The target is a cupin domain-containing protein from Streptosporangiaceae, possibly one domain of a longer chain. The site, approached here by a nanobody, combines strands bearing aromatic side chains with loops bearing several acidic ones. All structures and binding outcomes below come from computation, not experiment.

Target sequence: EVVTFRHPGGGSARLLVGTDAPAILELWDWRLGPGEHHDGDAHPAGTREMLTVLEGQLTLSVYGRSHVVGPGEAVVFSADRPHRYANEHDEPLRFVMVVTEPPAPPDVLAENPHMTDE

Starting nanobody: QVQLQESGGGLVQAGGSLRLSCTASGRTSRVRVMGWFRQAPGKDREFVAAIRWSDGRTDNAGSVKGRFTISRDNAKNTVYLQMNSLKPEDTAVYYCAASLPYSLRSSWLYSYWGQGTQVTVSS

Predicted starting complex, target first:
Amino acid sequence: EVVTFRHPGGGSARLLVGTDAPAILELWDWRLGPGEHHDGDAHPAGTREMLTVLEGQLTLSVYGRSHVVGPGEAVVFSADRPHRYANEHDEPLRFVMVVTEPPAPPDVLAENPHMTDE
Amino acid sequence: QVQLQESGGGLVQAGGSLRLSCTASGRTSRVRVMGWFRQAPGKDREFVAAIRWSDGRTDNAGSVKGRFTISRDNAKNTVYLQMNSLKPEDTAVYYCAASLPYSLRSSWLYSYWGQGTQVTVSS
């Protein structure tokens, strides 16, 4: 089932299909008009995103750098850190993106198990 | 598909505390994030706090950091917003929201919304 989200500036993100937890795999169709952007929060550890641009030019900011991705080009990056998709150009931007997230490891904060349960 | 029920709003004096609750029901298996937003009269809705359903990691808006704490009770499908050191500027309708994608701060990516609960902080 497709779920459509409307960007305040007129663009959109459409979740075309996805799996349930614990192992997440999602396929997205993103559209951003000129000057629009989305700041992505750091996703859970091990989350990766793979995208290809269909129309326009994507400025992808991640790892403290910006990368311009044009039509027919593709990138993969670690999305477990802050990232940003931006259309810094005068043409509409459209890209398709896969998000994959491994199952959460137990207690990644390194806290001890509760030992008083005896 | 997902229903959200808020409770716990009310009138409180500045410096006081309130705890908001939000219970999710329905088809909750795809919910990844639950959060709180607020809207004061004449202002845009703003992010307050969010918690990731799977691992309990939280994020808070800078304006409430140190004063508000979001938490969860997975057994009850419930999230809480503990609001301490309340100020008159915290007066707003508080909305619980649930997100299918991972989005903590971006209200446009939240798919389900409660009806809101009024919090009024008097001086």

Numbering runs sequentially along each chain, without an antibody scheme. At the start, the binder's CDR3 sets Trp108 among target Phe5, His7, Pro8, Trp30 and His38, while binder Arg30 and Arg32 in CDR1 pair with target Asp20 and Glu26. Each step makes substitutions in the reference, the best design so far.

What happens when Pro101 to Met and Ser111 to Ile are made in CDR3?

Prediction: Binding is essentially unchanged, so the reference stays. Met101 keeps proline's contacts with target Phe5 and Trp28 and adds Trp30, while Ile111 settles against target Val3 and Phe5. The pose shifts and other contacts are lost, perhaps offsetting the added nonpolar contact.

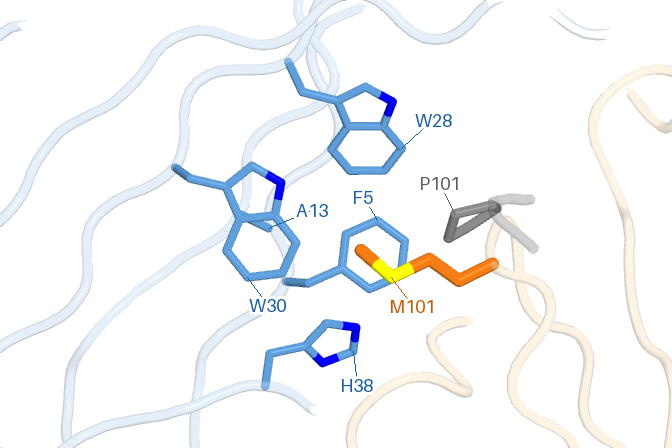
Pro101 to Met near target Phe5, Trp28 and Trp30, with the old side chain gray, the new one orange and target residues blue. In every panel, a dashed line is a polar contact in that particular model; the description keeps to bonds found in a majority of the models.

How do Arg32 to Lys in CDR1 and Ser99 to Thr in CDR3 fare?

Prediction: Predicted binding is stronger, and this becomes the reference. Lys32 gives up the salt bridge to target Glu26, and Thr99 only grazes target Phe5. The gain may come from the shifted pose, in which binder Arg52 pairs with target Glu101 and binder Arg57 meets target Pro44.

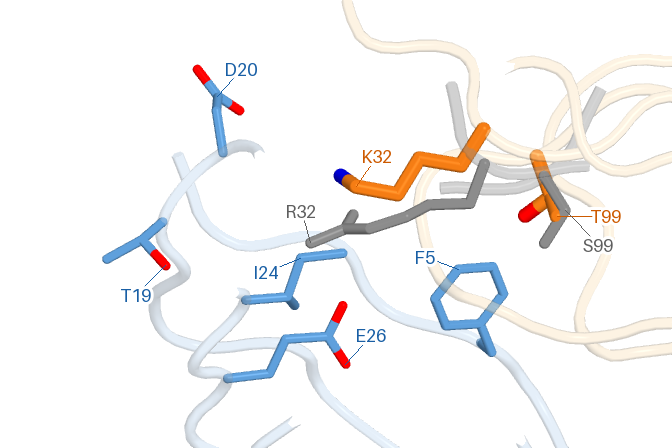
Arg32 to Lys and Ser99 to Thr, with target Phe5, Asp20, Ile24 and Glu26.

What follows from Arg57 to Val in CDR2, with Thr99 to Gln and Leu109 to Val in CDR3?

Prediction: The variant is predicted to bind far worse and is dropped. It has no reliable placement on the target. Arg57 lay against target Pro44 and Leu109 against target Phe5, and the shorter valines may not reach them.

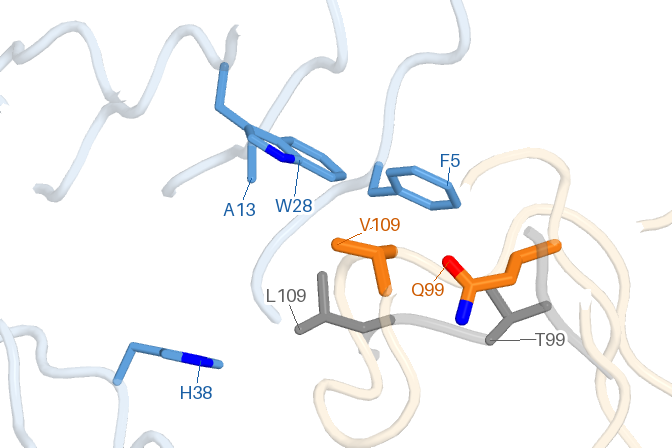
Leu109 to Val and Thr99 to Gln, with target Phe5, Trp28 and His38.

Suppose Lys32 to Arg in CDR1 is paired with Arg105 to Val in CDR3?

Prediction: The pair is computed to be very unfavorable and is discarded. No dependable pose emerges. Since the starting design accommodates Arg32, suspicion falls on replacing Arg105, which rested against target Asp41 and hydrogen-bonded to it through the backbone.

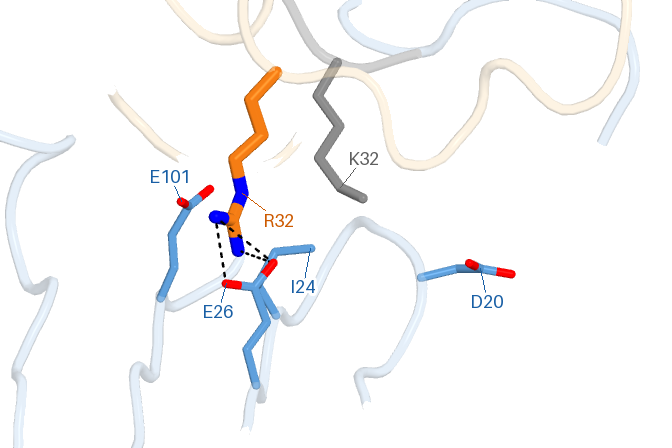
Lys32 to Arg, with target Asp20, Ile24 and Glu26.

What about Ser29 to Arg in CDR1 and Trp108 to Asp in CDR3?

Prediction: These are predicted to impair binding severely, and the reference stands. The binder's position becomes uncertain. Ser29 only skimmed target His114, whereas Trp108 filled the hollow around target Phe5, Pro8 and Trp30 and hydrogen-bonded to His38. A small, charged aspartate is probably a poor substitute for that broad ring.

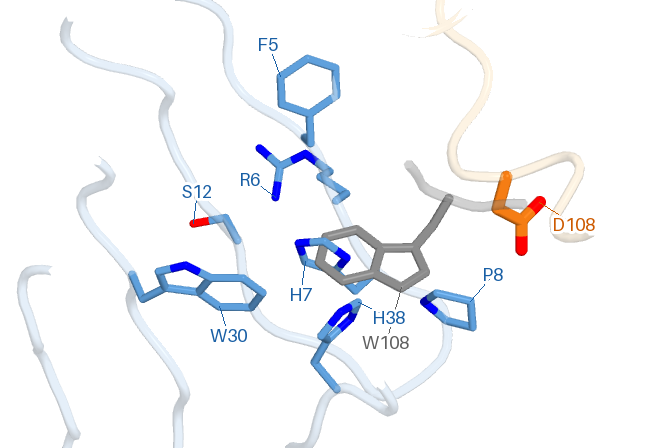
Trp108 to Asp, with target Phe5, His7, Pro8, Trp30 and His38.

How does CDR3 respond to Pro101 to Leu, Ser103 to Asp and Leu109 to Ile?

Prediction: Predicted binding is much weaker, so none is kept. Without a trustworthy pose, the cause is speculative. Asp103 may be repelled by target Asp41, which the serine brushed, while the other substitutions reshape side chains touching target Phe5.

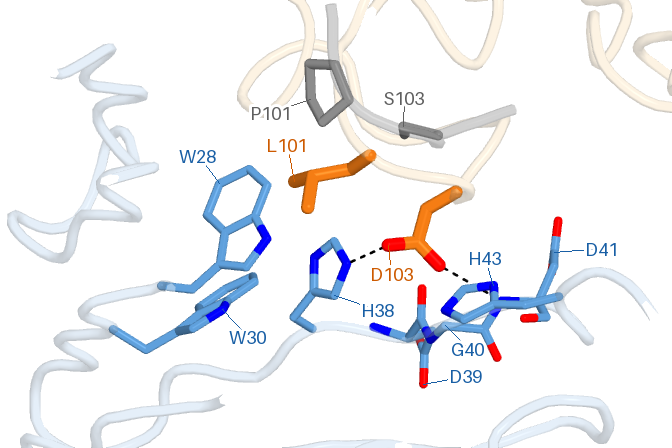
Ser103 to Asp and Pro101 to Leu, with target Trp28, Asp39 and Asp41.

What comes of Arg30 to Asn in CDR1, with Thr99 to Met and Leu104 to Arg in CDR3?

Prediction: The variant is far inferior by the score and is set aside. It cannot be placed with confidence. Arg30 and Thr99 made only glancing contacts, and Leu104 bonded to target Asp41 through its backbone, so the old contacts do not explain the decline.

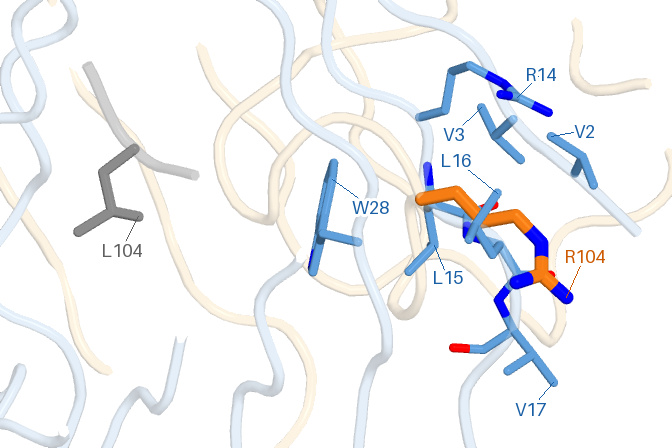
Leu104 to Arg, with the variant laid onto the earlier design's pose near target Val3, Leu15 and Trp28.

And Arg57 to Tyr in CDR2 with Pro101 to Ala in CDR3?

Prediction: The pair is predicted to improve binding and is carried forward. Ala101 still touches target Phe5 and Trp28, while Tyr57 loses steady contact with target Pro44. Binder Tyr102 gains contact with target Val99 and a hydrogen bond to Glu101, although binder Arg52 loses its salt bridge there. Removing proline's constraint may let CDR3 settle differently, but neither substitution is tested alone.

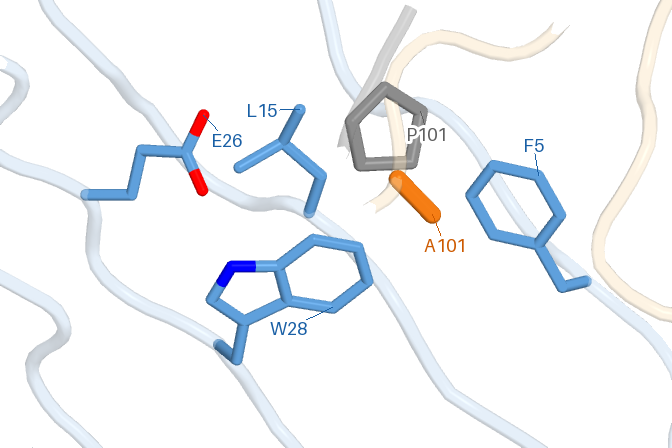
Pro101 to Ala, with target Phe5, Leu15, Glu26 and Trp28.

What is the effect of Arg27 to Leu in CDR1, Arg52 to Leu in CDR2 and Leu109 to Phe in CDR3?

Prediction: The design is predicted to bind much worse and is not retained. No convincing complex forms. Leucine cannot reproduce Arg52's hydrogen bond to the backbone of target Ala42, and Phe109 may crowd target Phe5 and His38. Two positive charges also disappear opposite an acidic surface.

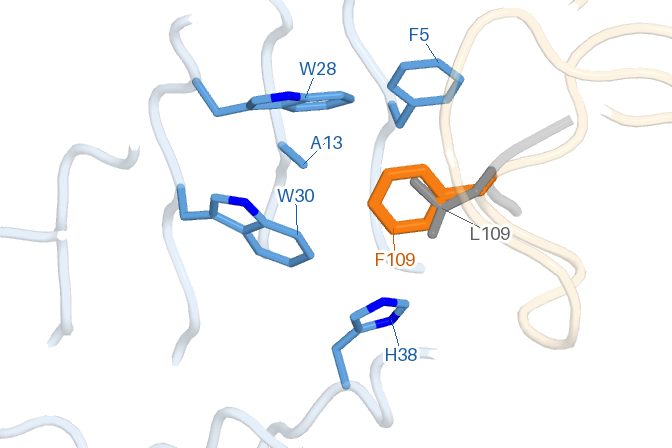
Leu109 to Phe, with target Phe5, Trp30 and His38.

Where do Ser103 to Asn and Ser111 to Pro, both in CDR3, lead?

Prediction: Predicted binding is weaker, and the reference holds. Asn103 lightly touches target His38 and Asp41, and Pro111 sits against target Phe5. However, binder Thr28 and Ser29 lose hydrogen bonds to the target's tail at Thr116 and Asp117, a possible cost.

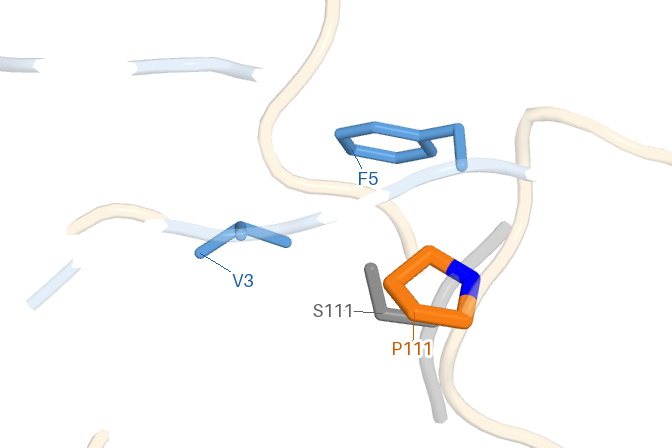
Ser111 to Pro, with target Val3 and Phe5.

What if Ser103 to Asn is combined with Leu104 to Tyr and Ser107 to Glu in CDR3?

Prediction: This variant is superior by the score and becomes the reference. Asn103 grazes target His38 and His43, Tyr104 trades leucine's bond to target Asp41 for a light touch on Pro44, and position 107 remains without steady contact. The benefit probably lies in the shifted pose: binder Arg30 bonds to the backbone of target Glu1, and binder Lys32 and Arg52 form salt bridges with target Asp20 and Glu101. Bonds to the tail are lost here too, so they appear dispensable.

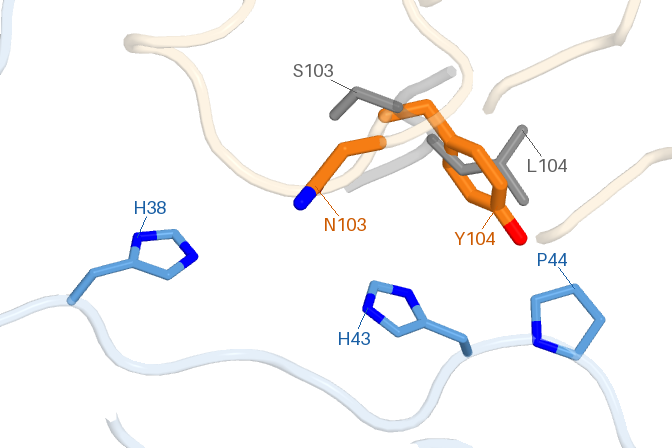
Leu104 to Tyr and Ser103 to Asn, with the old binder laid onto the new pose near target His38, His43 and Pro44.

How do Arg52 to Lys in CDR2 and Tyr102 to Arg in CDR3 compare?

Prediction: They are computed to be unfavorable and are not adopted. Lys52 keeps the salt bridge to target Glu101, and Arg102 adds another as the pose shifts. Yet Tyr102 had lain across target Asp20, Ala21, Ile24 and Glu26, with hydrogen bonds to Ala21 and Glu26. An extra charge pair apparently does not replace that fit.

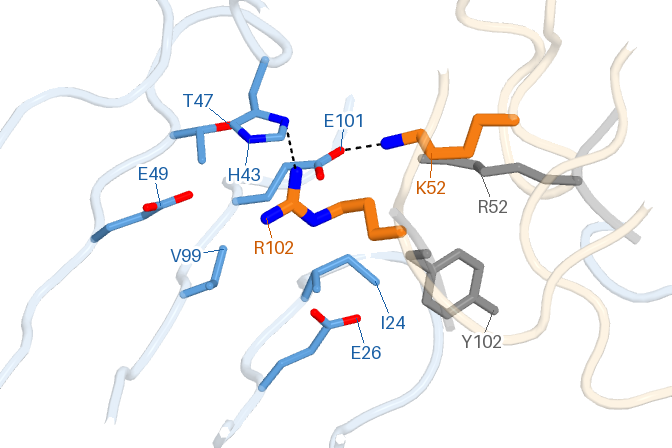
Tyr102 to Arg and Arg52 to Lys, with target Ile24, Glu26, His43 and Glu101.

What results from Arg52 to Pro in CDR2 and Ser111 to Thr in CDR3?

Prediction: The pair is predicted to impair binding greatly and is dropped. Thr111 skims target Val3 and Phe5 just as serine did, but Pro52 loses the salt bridge to target Glu101, the likelier cause. The pose also shifts, bringing binder Asp59 near the like-charged target Asp41.

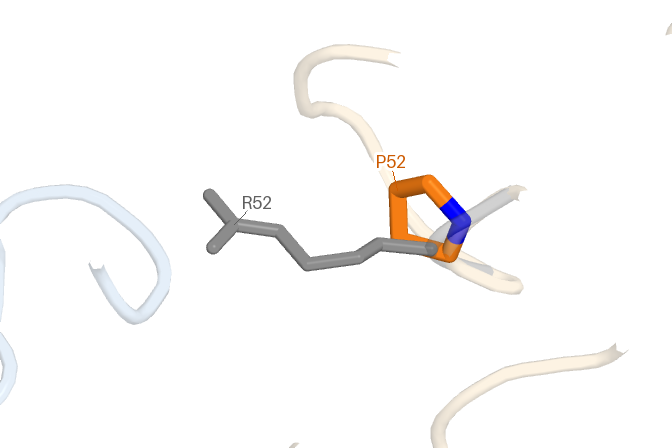
Arg52 to Pro, with the old binder laid onto the new pose and no target residue close enough to draw.

What do Asp55 to Glu and Tyr57 to Trp in CDR2 do alongside Ser111 to Leu in CDR3?

Prediction: The variant is about level by the score, leaving the reference in place. Glu55 brushes target Ala21 and Trp57 rests on target Pro44, like their predecessors. Leu111 presses more fully against target Val3 and Phe5, but binder Ser54 and Tyr102 lose contacts with Ala21, which may cancel any gain.

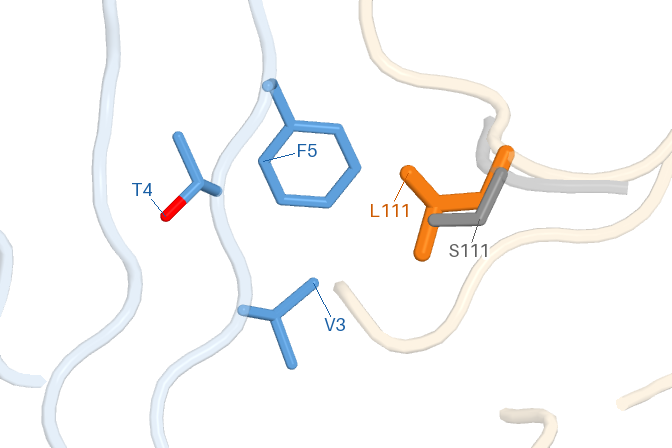
Ser111 to Leu, with target Val3, Thr4 and Phe5.

How does the design take Arg52 to Leu in CDR2 with Arg105 to Pro in CDR3?

Prediction: Predicted binding is far weaker, and neither is kept. The pose is unresolved. The arginines had engaged target Glu101 and Asp41, and their uncharged replacements probably suit these acids poorly. Proline may also distort the loop.

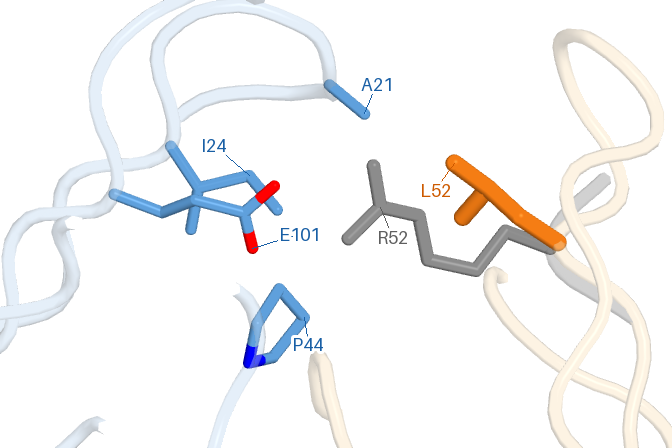
Arg52 to Leu, with the variant laid onto the earlier design's pose near target Ala21, Ile24, Pro44 and Glu101.

What happens with Tyr102 to Arg and Tyr110 to Asp in CDR3?

Prediction: This design is predicted to bind far worse, so the reference remains. In a different pose, Arg102 forms salt bridges with target Glu26 and Glu101 but gives up tyrosine's hold on Ala21 and Ile24. Position 110 moves from grazing target Phe5 to lying against Val3, probably an awkward neighbor for aspartate.

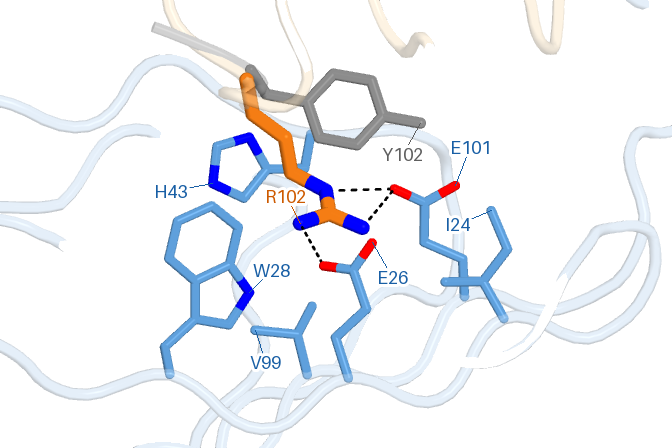
Tyr102 to Arg, with the old binder laid onto the new pose near target Glu26, His43, Val99 and Glu101.

What about Tyr57 to Lys in CDR2 and Ser106 to His in CDR3?

Prediction: They are computed to be strongly unfavorable and are discarded. The binder adopts another pose in which neither new residue makes steady contact. Tyr57 had covered target Pro44, and histidine may be too bulky where Ser106 skimmed target His38 and Asp39.

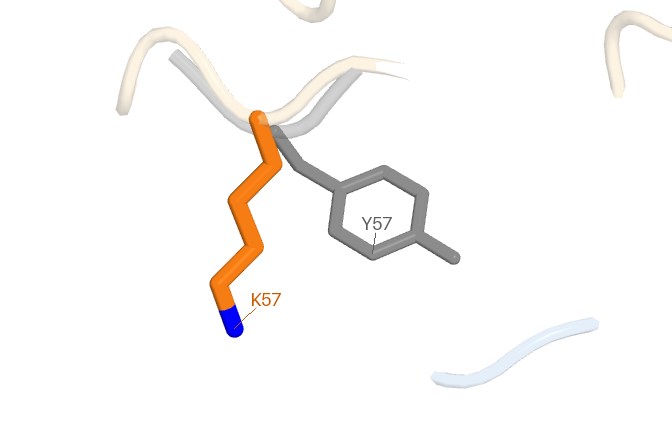
Tyr57 to Lys, with the old binder laid onto the new pose and no target residue near enough to draw.

The best design overall carries Arg32 to Lys, Arg57 to Tyr, Ser99 to Thr, Pro101 to Ala, Ser103 to Asn, Leu104 to Tyr and Ser107 to Glu. It is predicted to bind far better than the start, with a confidently modelled interface.

Final nanobody: QVQLQESGGGLVQAGGSLRLSCTASGRTSRVKVMGWFRQAPGKDREFVAAIRWSDGYTDNAGSVKGRFTISRDNAKNTVYLQMNSLKPEDTAVYYCAATLAYNYRSEWLYSYWGQGTQVTVSS

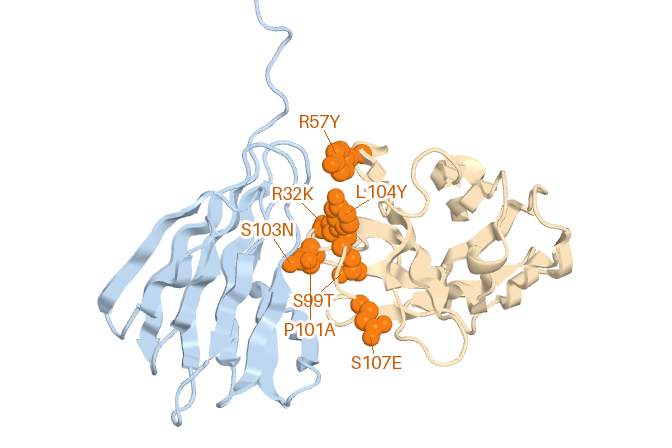
The whole final complex, with the target pale blue, the binder pale orange and side chains that differ from the start as orange spheres.

For this target, the predictions favor a nonpolar CDR3 core: Trp108 in the hollow formed by target Phe5, Pro8, Trp30 and His38, with Leu109 and a small Ala101 against Phe5. They favor Tyr102 across target Ala21, Ile24 and Glu26, and an aromatic residue at binder position 57 over target Pro44. Around this core, positive side chains meet the target's acids: Arg30 with Glu1, Lys32 with Asp20, Arg52 with Glu101 and Arg105 with Asp41.

Because substitutions come in groups, blame for any single one is inferred. Still, the predictions argue against removing the charge at binder positions 52 or 105, replacing Trp108 with an acid, swapping Tyr102 for arginine, or reshaping Leu109. Variants with a larger hydrophobic side chain at 111 gain contact without a predicted gain in binding.